# Side-chain swaps in a nanobody against an Acidobacteriota protein

The target is a polymerase beta nucleotidyltransferase domain-containing protein from Acidobacteriota, possibly just one domain of it. Its site combines a helical face, a neighbouring strand and adjoining loops. Every structure and outcome here is computed rather than measured.

Target sequence: MKMATGFIDKDAVLAARNLLRSMGATQVFIFGSAAKGRLRPDSDVDMAATGLPSQVYFSAVSKASDLLGRPVDLVDLDEPTPLVGYLLASGELVRVE

Starting nanobody: QVQLVESGGGVVQTGDSLMLSCTVSGHTLSIFDMGWFRQTPRKQREFVAAIAAKDDSTIYGNSVKGRFTVSRDNAKNMVYLRMNSLKPEDTAVYFCAVKPSRGVTSPPGRPNIYWGQGTQVTVSS

Predicted starting complex, target first:
């Protein structure tokens, strides 16, 4: 068994973006290894969103993970946390269009 | 460091009830949105239930709606999943998960979501 890196399926990412928008998200991004083409087969996909209601967050994670075929680590950009501040300032967020 | 430990799993019969608990340590529960997930060997983790820190609003997966109830006790740093009318298809490893919520300081970096180790629930026909 060998671990390899690569790019995430673009169509699957767009489907996850559309799902998140249907649940209330206004902007959807990827970052980390998925955005850099360094995604390992066992890695989580880093995503971020604005506008997503708190109560649907974990449901959104589950549904996005189903569409991507792998776990999603979703950052709520509406939270005033140091992680969010870093991501918004760093240029690491790649908008899913 | 935030740690989550699930308990209360076991082997039960179709139609039985079971209550799972999740104990949170390393931080106060009140700063977290909480979720329950479950997983079988062939599938990715399936969403079961969630409870929001802000207003205790809840949401359930379609397969468990009406049968399962999520709740929390912030004073005890515990989250619960009451499972009624259990079916063989509810057999899975159940995980609790938390993420930091609004207006709170969380550790920088990863992970954004903290996961427990899981507890096995097996429902016999």
């Amino acid at each position: 068994m060998k671990m390899a890196t690569g790019f995430i399926d673009k169509d699957a990412v767009l489907a996850a973006r559309n799902l998140l928008r249907s649940m209330g998200a206004t902007q959807v991004f990827i970052f980390g290894s998925a955005a850099k083409g360094r995604l390992r087969p066992d890695s989580d996909v880093d995503m971020a969103a604005t506008g997503l209601p708190s109560q649907v967050y974990f449901s959104a994670v589950s549904k996005a993970s189903d569409l991507l075929g792998r776990p999603v680590d979703l950052v709520d950009l509406d939270e005033p946390t140091p992680l969010v501040g870093y991501l918004l300032a760093s240029g690491e967020l790649v908008r899913v269009e | 460091q935030v740690q989550l430990v699930e308990s209360g799993g076991g082997v039960v019969q179709t139609g039985d009830s079971l209550m799972l608990s999740c104990t949170v340590s390393g931080h106060t529960l009140s700063i977290f949105d909480m979720g329950w997930f479950r997983q079988t060997p062939r599938k990715q983790r399936e969403f079961v239930a969630a409870i929001a820190a802000k207003d205790d609003s809840t949401i359930y997966g379609n397969s468990v709606k009406g049968r399962f109830t999520v709740s929390r006790d912030n004073a005890k740093n515990m989250v619960y999943l009451r499972m009624n009318s259990l079916k063989p298809e509810d057999t899975a490893v159940y995980f609790c998960a938390v993420k930091p919520s609004r207006g709170v300081t969380s550790p920088p970096g990863r992970p954004n979501i903290y996961w427990g180790q899981g507890t096995q629930v097996t429902v016999s026909s």

Numbering is sequential along each chain, not an antibody scheme. At the start, binder Phe37, Phe47, Ala50 and Ala97 gather around target Phe58 on the helix, while CDR3 reaches target Tyr57, the strand around Leu74, and the acids Asp76 and Glu79. Each mutant is made from, and compared with, the template: the best design so far.

## p.Lys99Leu

Status of p.Lys99Leu: predicted affinity falls far below the template's. In CDR3, Lys99 lies against target Tyr57 and Phe58 and forms salt bridges with Asp76 and Glu79. The mutant cannot be placed reliably, perhaps because leucine lacks lysine's reach and charge.

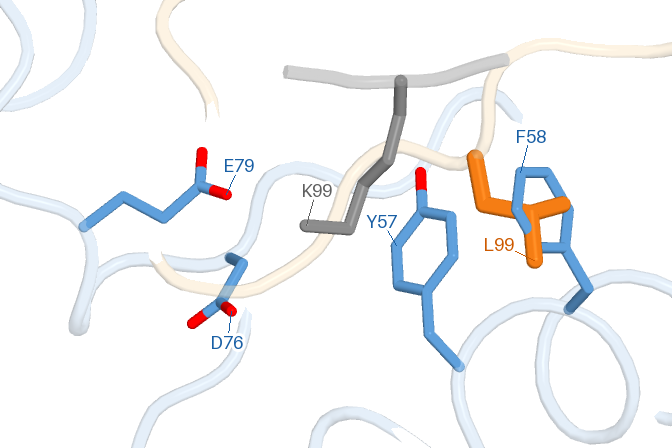
The p.Lys99Leu mutant laid onto the template's pose, old side chain gray, new one orange, and target Tyr57, Phe58, Asp76 and Glu79 blue. Throughout, dashed lines are the polar contacts of just the one model drawn; a bond that most other predictions lack is treated as absent in the text.

## p.Asp33Gly

Judged against the template, p.Asp33Gly confers weaker predicted binding. Asp33, in CDR1, only grazes target Ser54 and Phe58, yet the glycine mutant's placement is uncertain. Aspartate may help shape the loop.

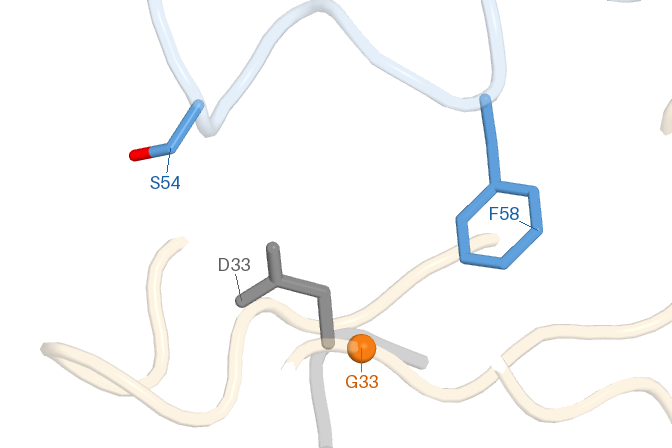
The p.Asp33Gly swap beside target Ser54 and Phe58.

## p.Ser106Thr

The p.Ser106Thr swap is expected to weaken binding. Ser106, in CDR3, brushes target Thr81 and Pro82. With threonine no dependable pose emerges, which such faint contacts do not explain.

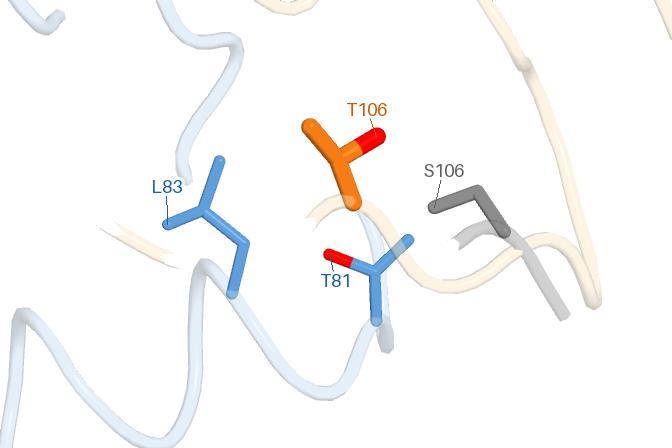
The p.Ser106Thr mutant laid onto the template's pose, near target Thr81 and Leu83.

## p.Ser106Met

With p.Ser106Met, predicted affinity stays about level. Methionine skims only target Pro82, and contacts elsewhere are both gained and lost. Since this longer side chain fits, threonine's difficulty may be branching near the backbone rather than size. The template keeps serine.

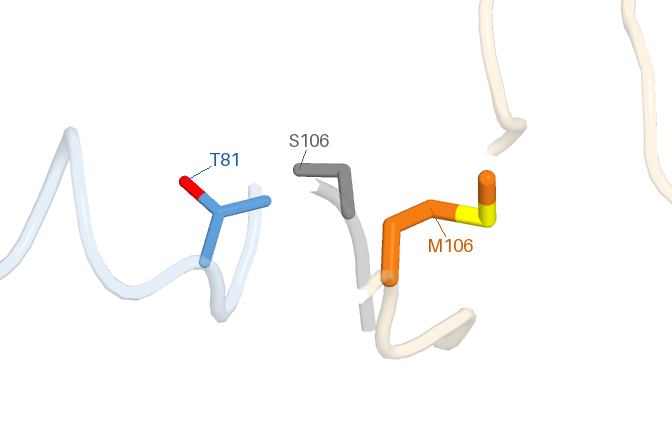
The p.Ser106Met swap near target Thr81.

## p.Thr105Ile

Compared with the template, p.Thr105Ile improves modelled binding and is carried forward. Neither side chain at this CDR3 position holds a contact with the target. Elsewhere, binder Gln44 gains a hydrogen bond to the target's Ser65 backbone, and binder Ile113 settles against Phe58. The benefit is presumably indirect, through loop shape.

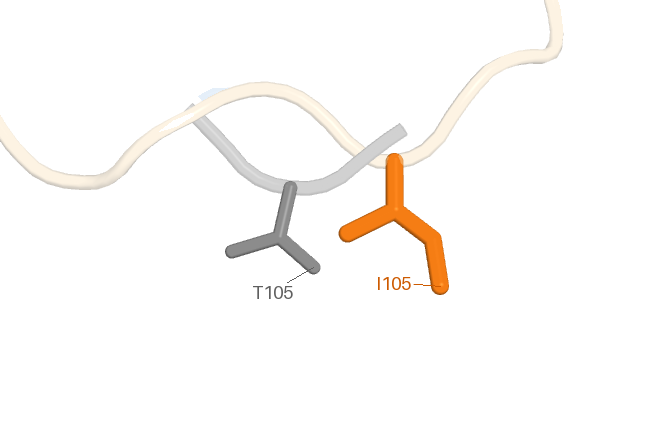
The p.Thr105Ile swap, old binder laid onto the new pose, with no target residue close enough to draw.

## p.Asp33Tyr, p.Met34Phe and p.Arg102Met

Together, p.Asp33Tyr, p.Met34Phe and p.Arg102Met are predicted to weaken binding greatly. In the template, CDR1 residues Asp33 and Met34 graze target Phe58, and the backbone of CDR3's Arg102 hydrogen-bonds to Glu79. The mutant has no trustworthy pose. The new rings may crowd Phe58, but no single swap can be blamed.

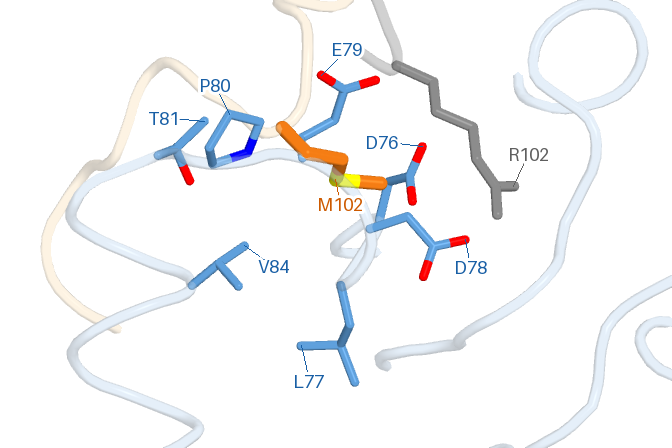
The p.Arg102Met swap laid onto the template's pose, near target Asp76, Asp78, Glu79 and Pro80.

## p.Pro100Leu

Status of p.Pro100Leu: computed affinity drops sharply. Pro100 makes only glancing contact with target Glu79, and the mutant cannot be positioned with confidence. Proline restricts the backbone, so it may brace CDR3 beside Lys99.

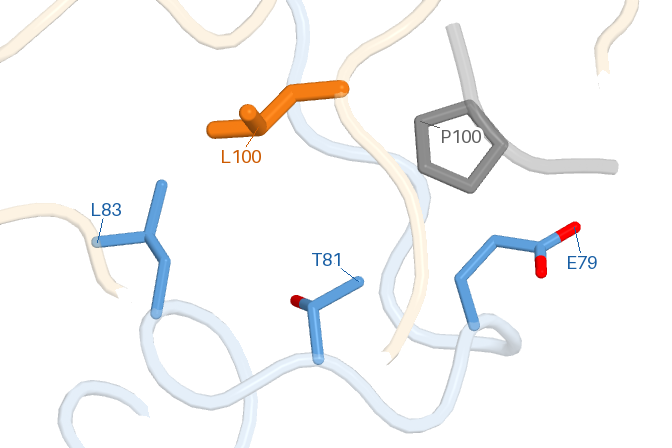
The p.Pro100Leu mutant laid onto the template's pose, near target Glu79, Thr81 and Leu83.

## p.Asp33Arg

Judged against the template, p.Asp33Arg diminishes predicted binding. Where aspartate hardly meets the target, arginine hydrogen-bonds to Ser54 and forms salt bridges with Asp76 and Glu79. However, binder Lys99 loses its bridge to Asp76, and binder Asn112 leaves target Val75. Arginine may compete with Lys99; as with glycine, any loop-shaping role of aspartate is also lost.

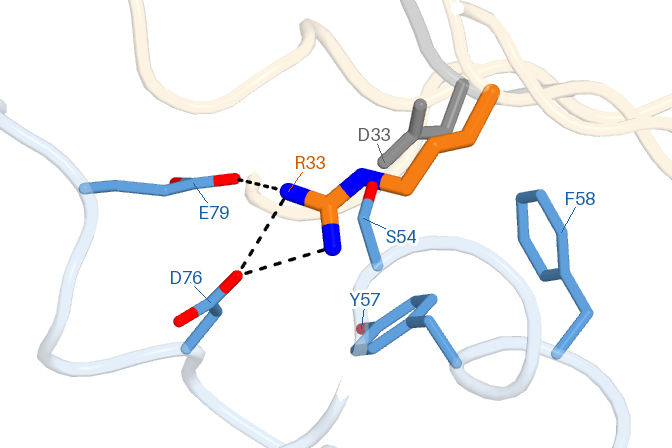
The p.Asp33Arg swap among target Ser54, Tyr57, Phe58, Asp76 and Glu79.

## p.Val104Ile

The p.Val104Ile swap is expected to strengthen binding, and it joins the template. Neither valine nor isoleucine at this CDR3 position touches the target consistently, so contacts leave the gain unexplained.

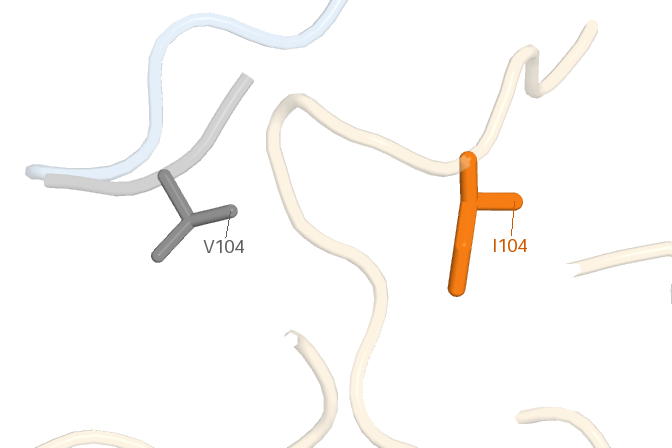
The p.Val104Ile swap, old binder laid onto the new pose, with no target residue within drawing range.

## p.Ala52Leu

With p.Ala52Leu, predicted affinity rises, and this mutant becomes the template. In CDR2, alanine rests against target Gln55; leucine reaches Ser54 too, plausibly covering more of the helix's beginning. Binder Asp33 now leans on target Phe58, and binder Gln44 shifts its hydrogen bonding from the target's Ser65 and Arg70 backbones to Gly69's.

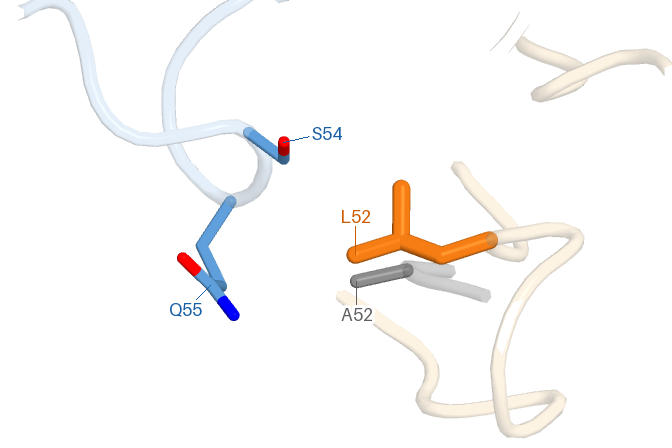
The p.Ala52Leu swap against target Ser54 and Gln55.

## p.Gly35Val

Relative to the template, p.Gly35Val confers much poorer modelled binding. Gly35, in CDR1, lies just within reach of target Phe58, and valine yields no reliable pose. Glycine probably leaves room that the target's ring needs.

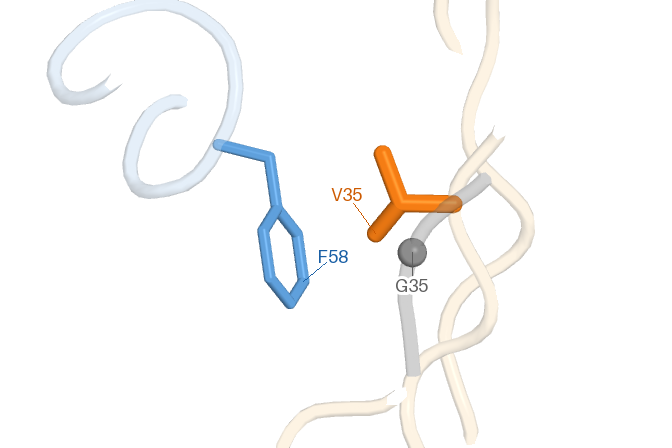
The p.Gly35Val swap beside target Phe58.

## p.Thr28Ser, p.Arg102Tyr and p.Ile104Ser

Together, p.Thr28Ser, p.Arg102Tyr and p.Ile104Ser are predicted to strengthen binding, and all enter the template. Position 28, in CDR1, has no lasting target contact either way. Arg102's salt bridge to target Asp78 and its contacts with Glu79 give way to Tyr102 lying against Pro80, a common pairing of rings. Ser104 brushes target Pro82, which isoleucine does not.

Elsewhere, binder Phe37 gains target Val61 and binder Asn112 gains Leu83, although binder Asp33 comes near the like-charged Glu79. Credit belongs to the combination.

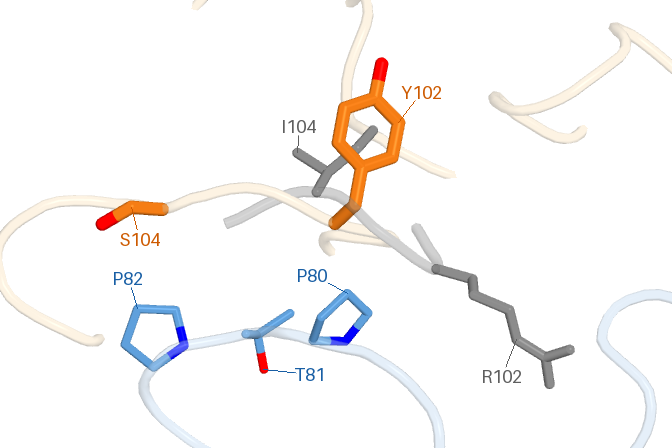
The p.Arg102Tyr and p.Ile104Ser swaps, old binder laid onto the new pose, near target Pro80, Thr81 and Pro82.

## p.Lys99Thr

Status of p.Lys99Thr: predicted affinity is far lower. By now Lys99 rests on target Tyr57 without its earlier salt bridges, yet threonine, like leucine, leaves the pose unresolved. Both results suggest a need for a long, unbranched side chain, with positive charge possibly still useful near the target's acids.

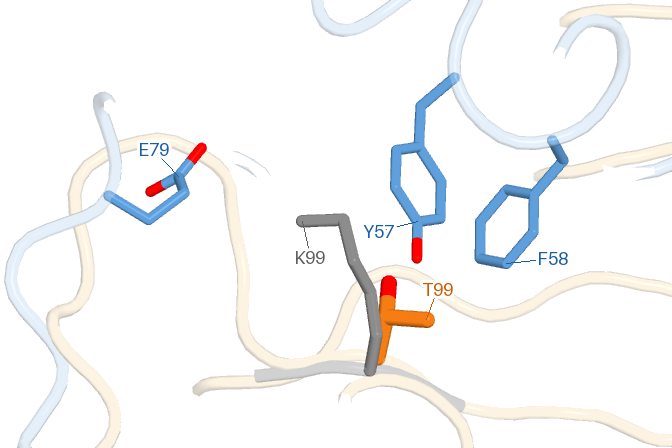
The p.Lys99Thr mutant laid onto the template's pose, near target Tyr57, Phe58 and Glu79.

## p.Arg110Lys

Judged against the template, p.Arg110Lys makes little difference to computed binding. Arg110, in CDR3, starts out paired with target Asp46 but now merely skims Phe31 and Leu83. Lysine preserves the charge and holds no contact, suggesting a peripheral position. Arginine stays.

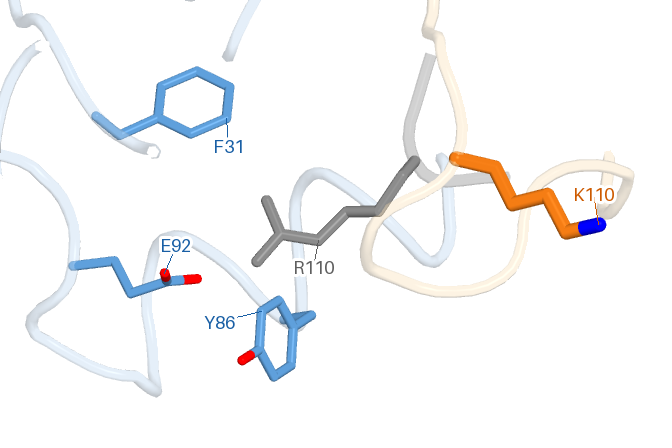
The p.Arg110Lys swap near target Phe31, Tyr86 and Glu92.

## p.Tyr102Gln

The p.Tyr102Gln swap is expected to leave binding much as it is. Tyrosine's packing on target Pro80 becomes glutamine's light touch on Pro80 and Thr81. The aromatic ring therefore seems dispensable, though the template retains it.

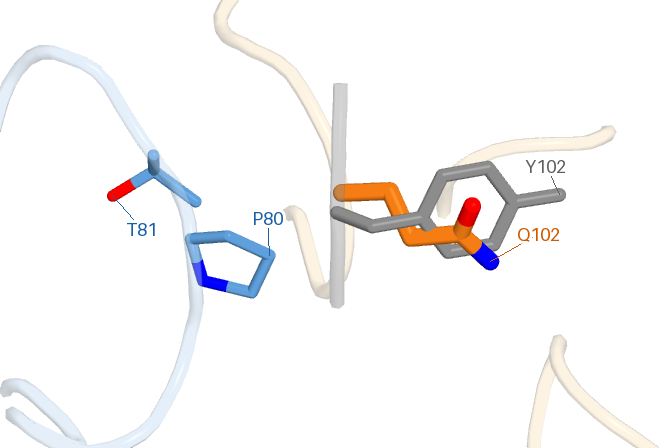
The p.Tyr102Gln swap beside target Pro80 and Thr81.

## p.Leu52Ala

With p.Leu52Ala, predicted affinity falls steeply. Leucine covers target Ser54 and Gln55, whereas alanine now keeps hold of neither. This reversal supports the inference that position 52 benefits from enough bulk to reach the helix.

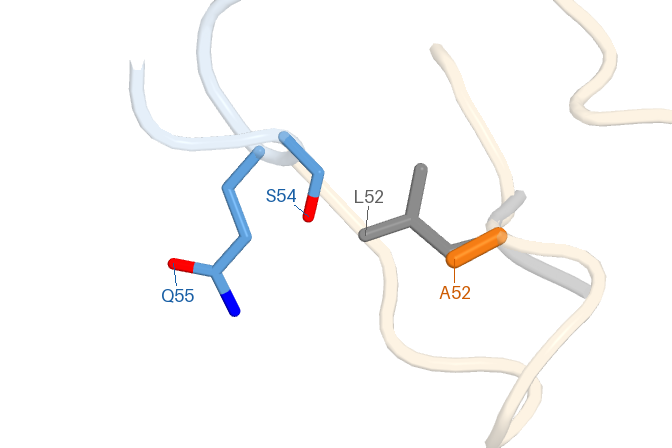
The p.Leu52Ala swap beside target Ser54 and Gln55.

## The resulting design and what the target wants

The best design carries p.Thr28Ser, p.Ala52Leu, p.Arg102Tyr, p.Val104Ser (by way of isoleucine) and p.Thr105Ile. Its predicted binding is far better than the starting nanobody's, and its interface is modelled with confidence.

Final nanobody: QVQLVESGGGVVQTGDSLMLSCTVSGHSLSIFDMGWFRQTPRKQREFVAAILAKDDSTIYGNSVKGRFTVSRDNAKNMVYLRMNSLKPEDTAVYFCAVKPSYGSISPPGRPNIYWGQGTQVTVSS

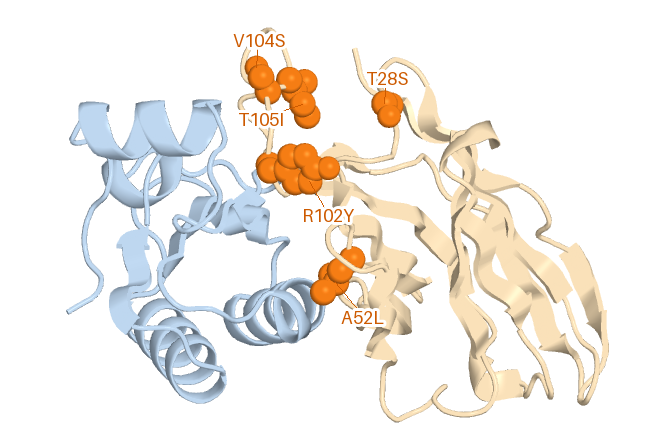
The whole final complex, target pale blue and binder pale orange, with side chains that differ from the start as orange spheres.

The predictions favor a largely nonpolar cradle for target Phe58: aromatic Phe37 and Phe47, small Ala50, and glycine at binder position 35. Farther along the interface, they favor leucine at binder 52 against target Ser54 and Gln55, and lysine at binder 99 against Tyr57, backed by Pro100.

Binder Asn112 and Ile113 contact target Tyr57 and hydrogen-bond through their backbones to Asp73, while binder Gln44, Arg45 and Phe47 supply hydrogen bonds to target Gly69 and Ser62. These residues, like the cradle's phenylalanines and alanine, are never swapped, so their importance is inferred from contacts alone.

The edges look more permissive: tyrosine or glutamine at binder 102, serine or methionine at 106, arginine or lysine at 110. Isoleucine is preferred to threonine at 105 despite lacking direct contact.

The predictions argue against filling the space at 35, shrinking Leu52, shortening and neutralizing Lys99, replacing Pro100 with leucine, or placing threonine at 106. They also favor aspartate over glycine or arginine at 33: new salt bridges to this target's acids do not by themselves make a better design.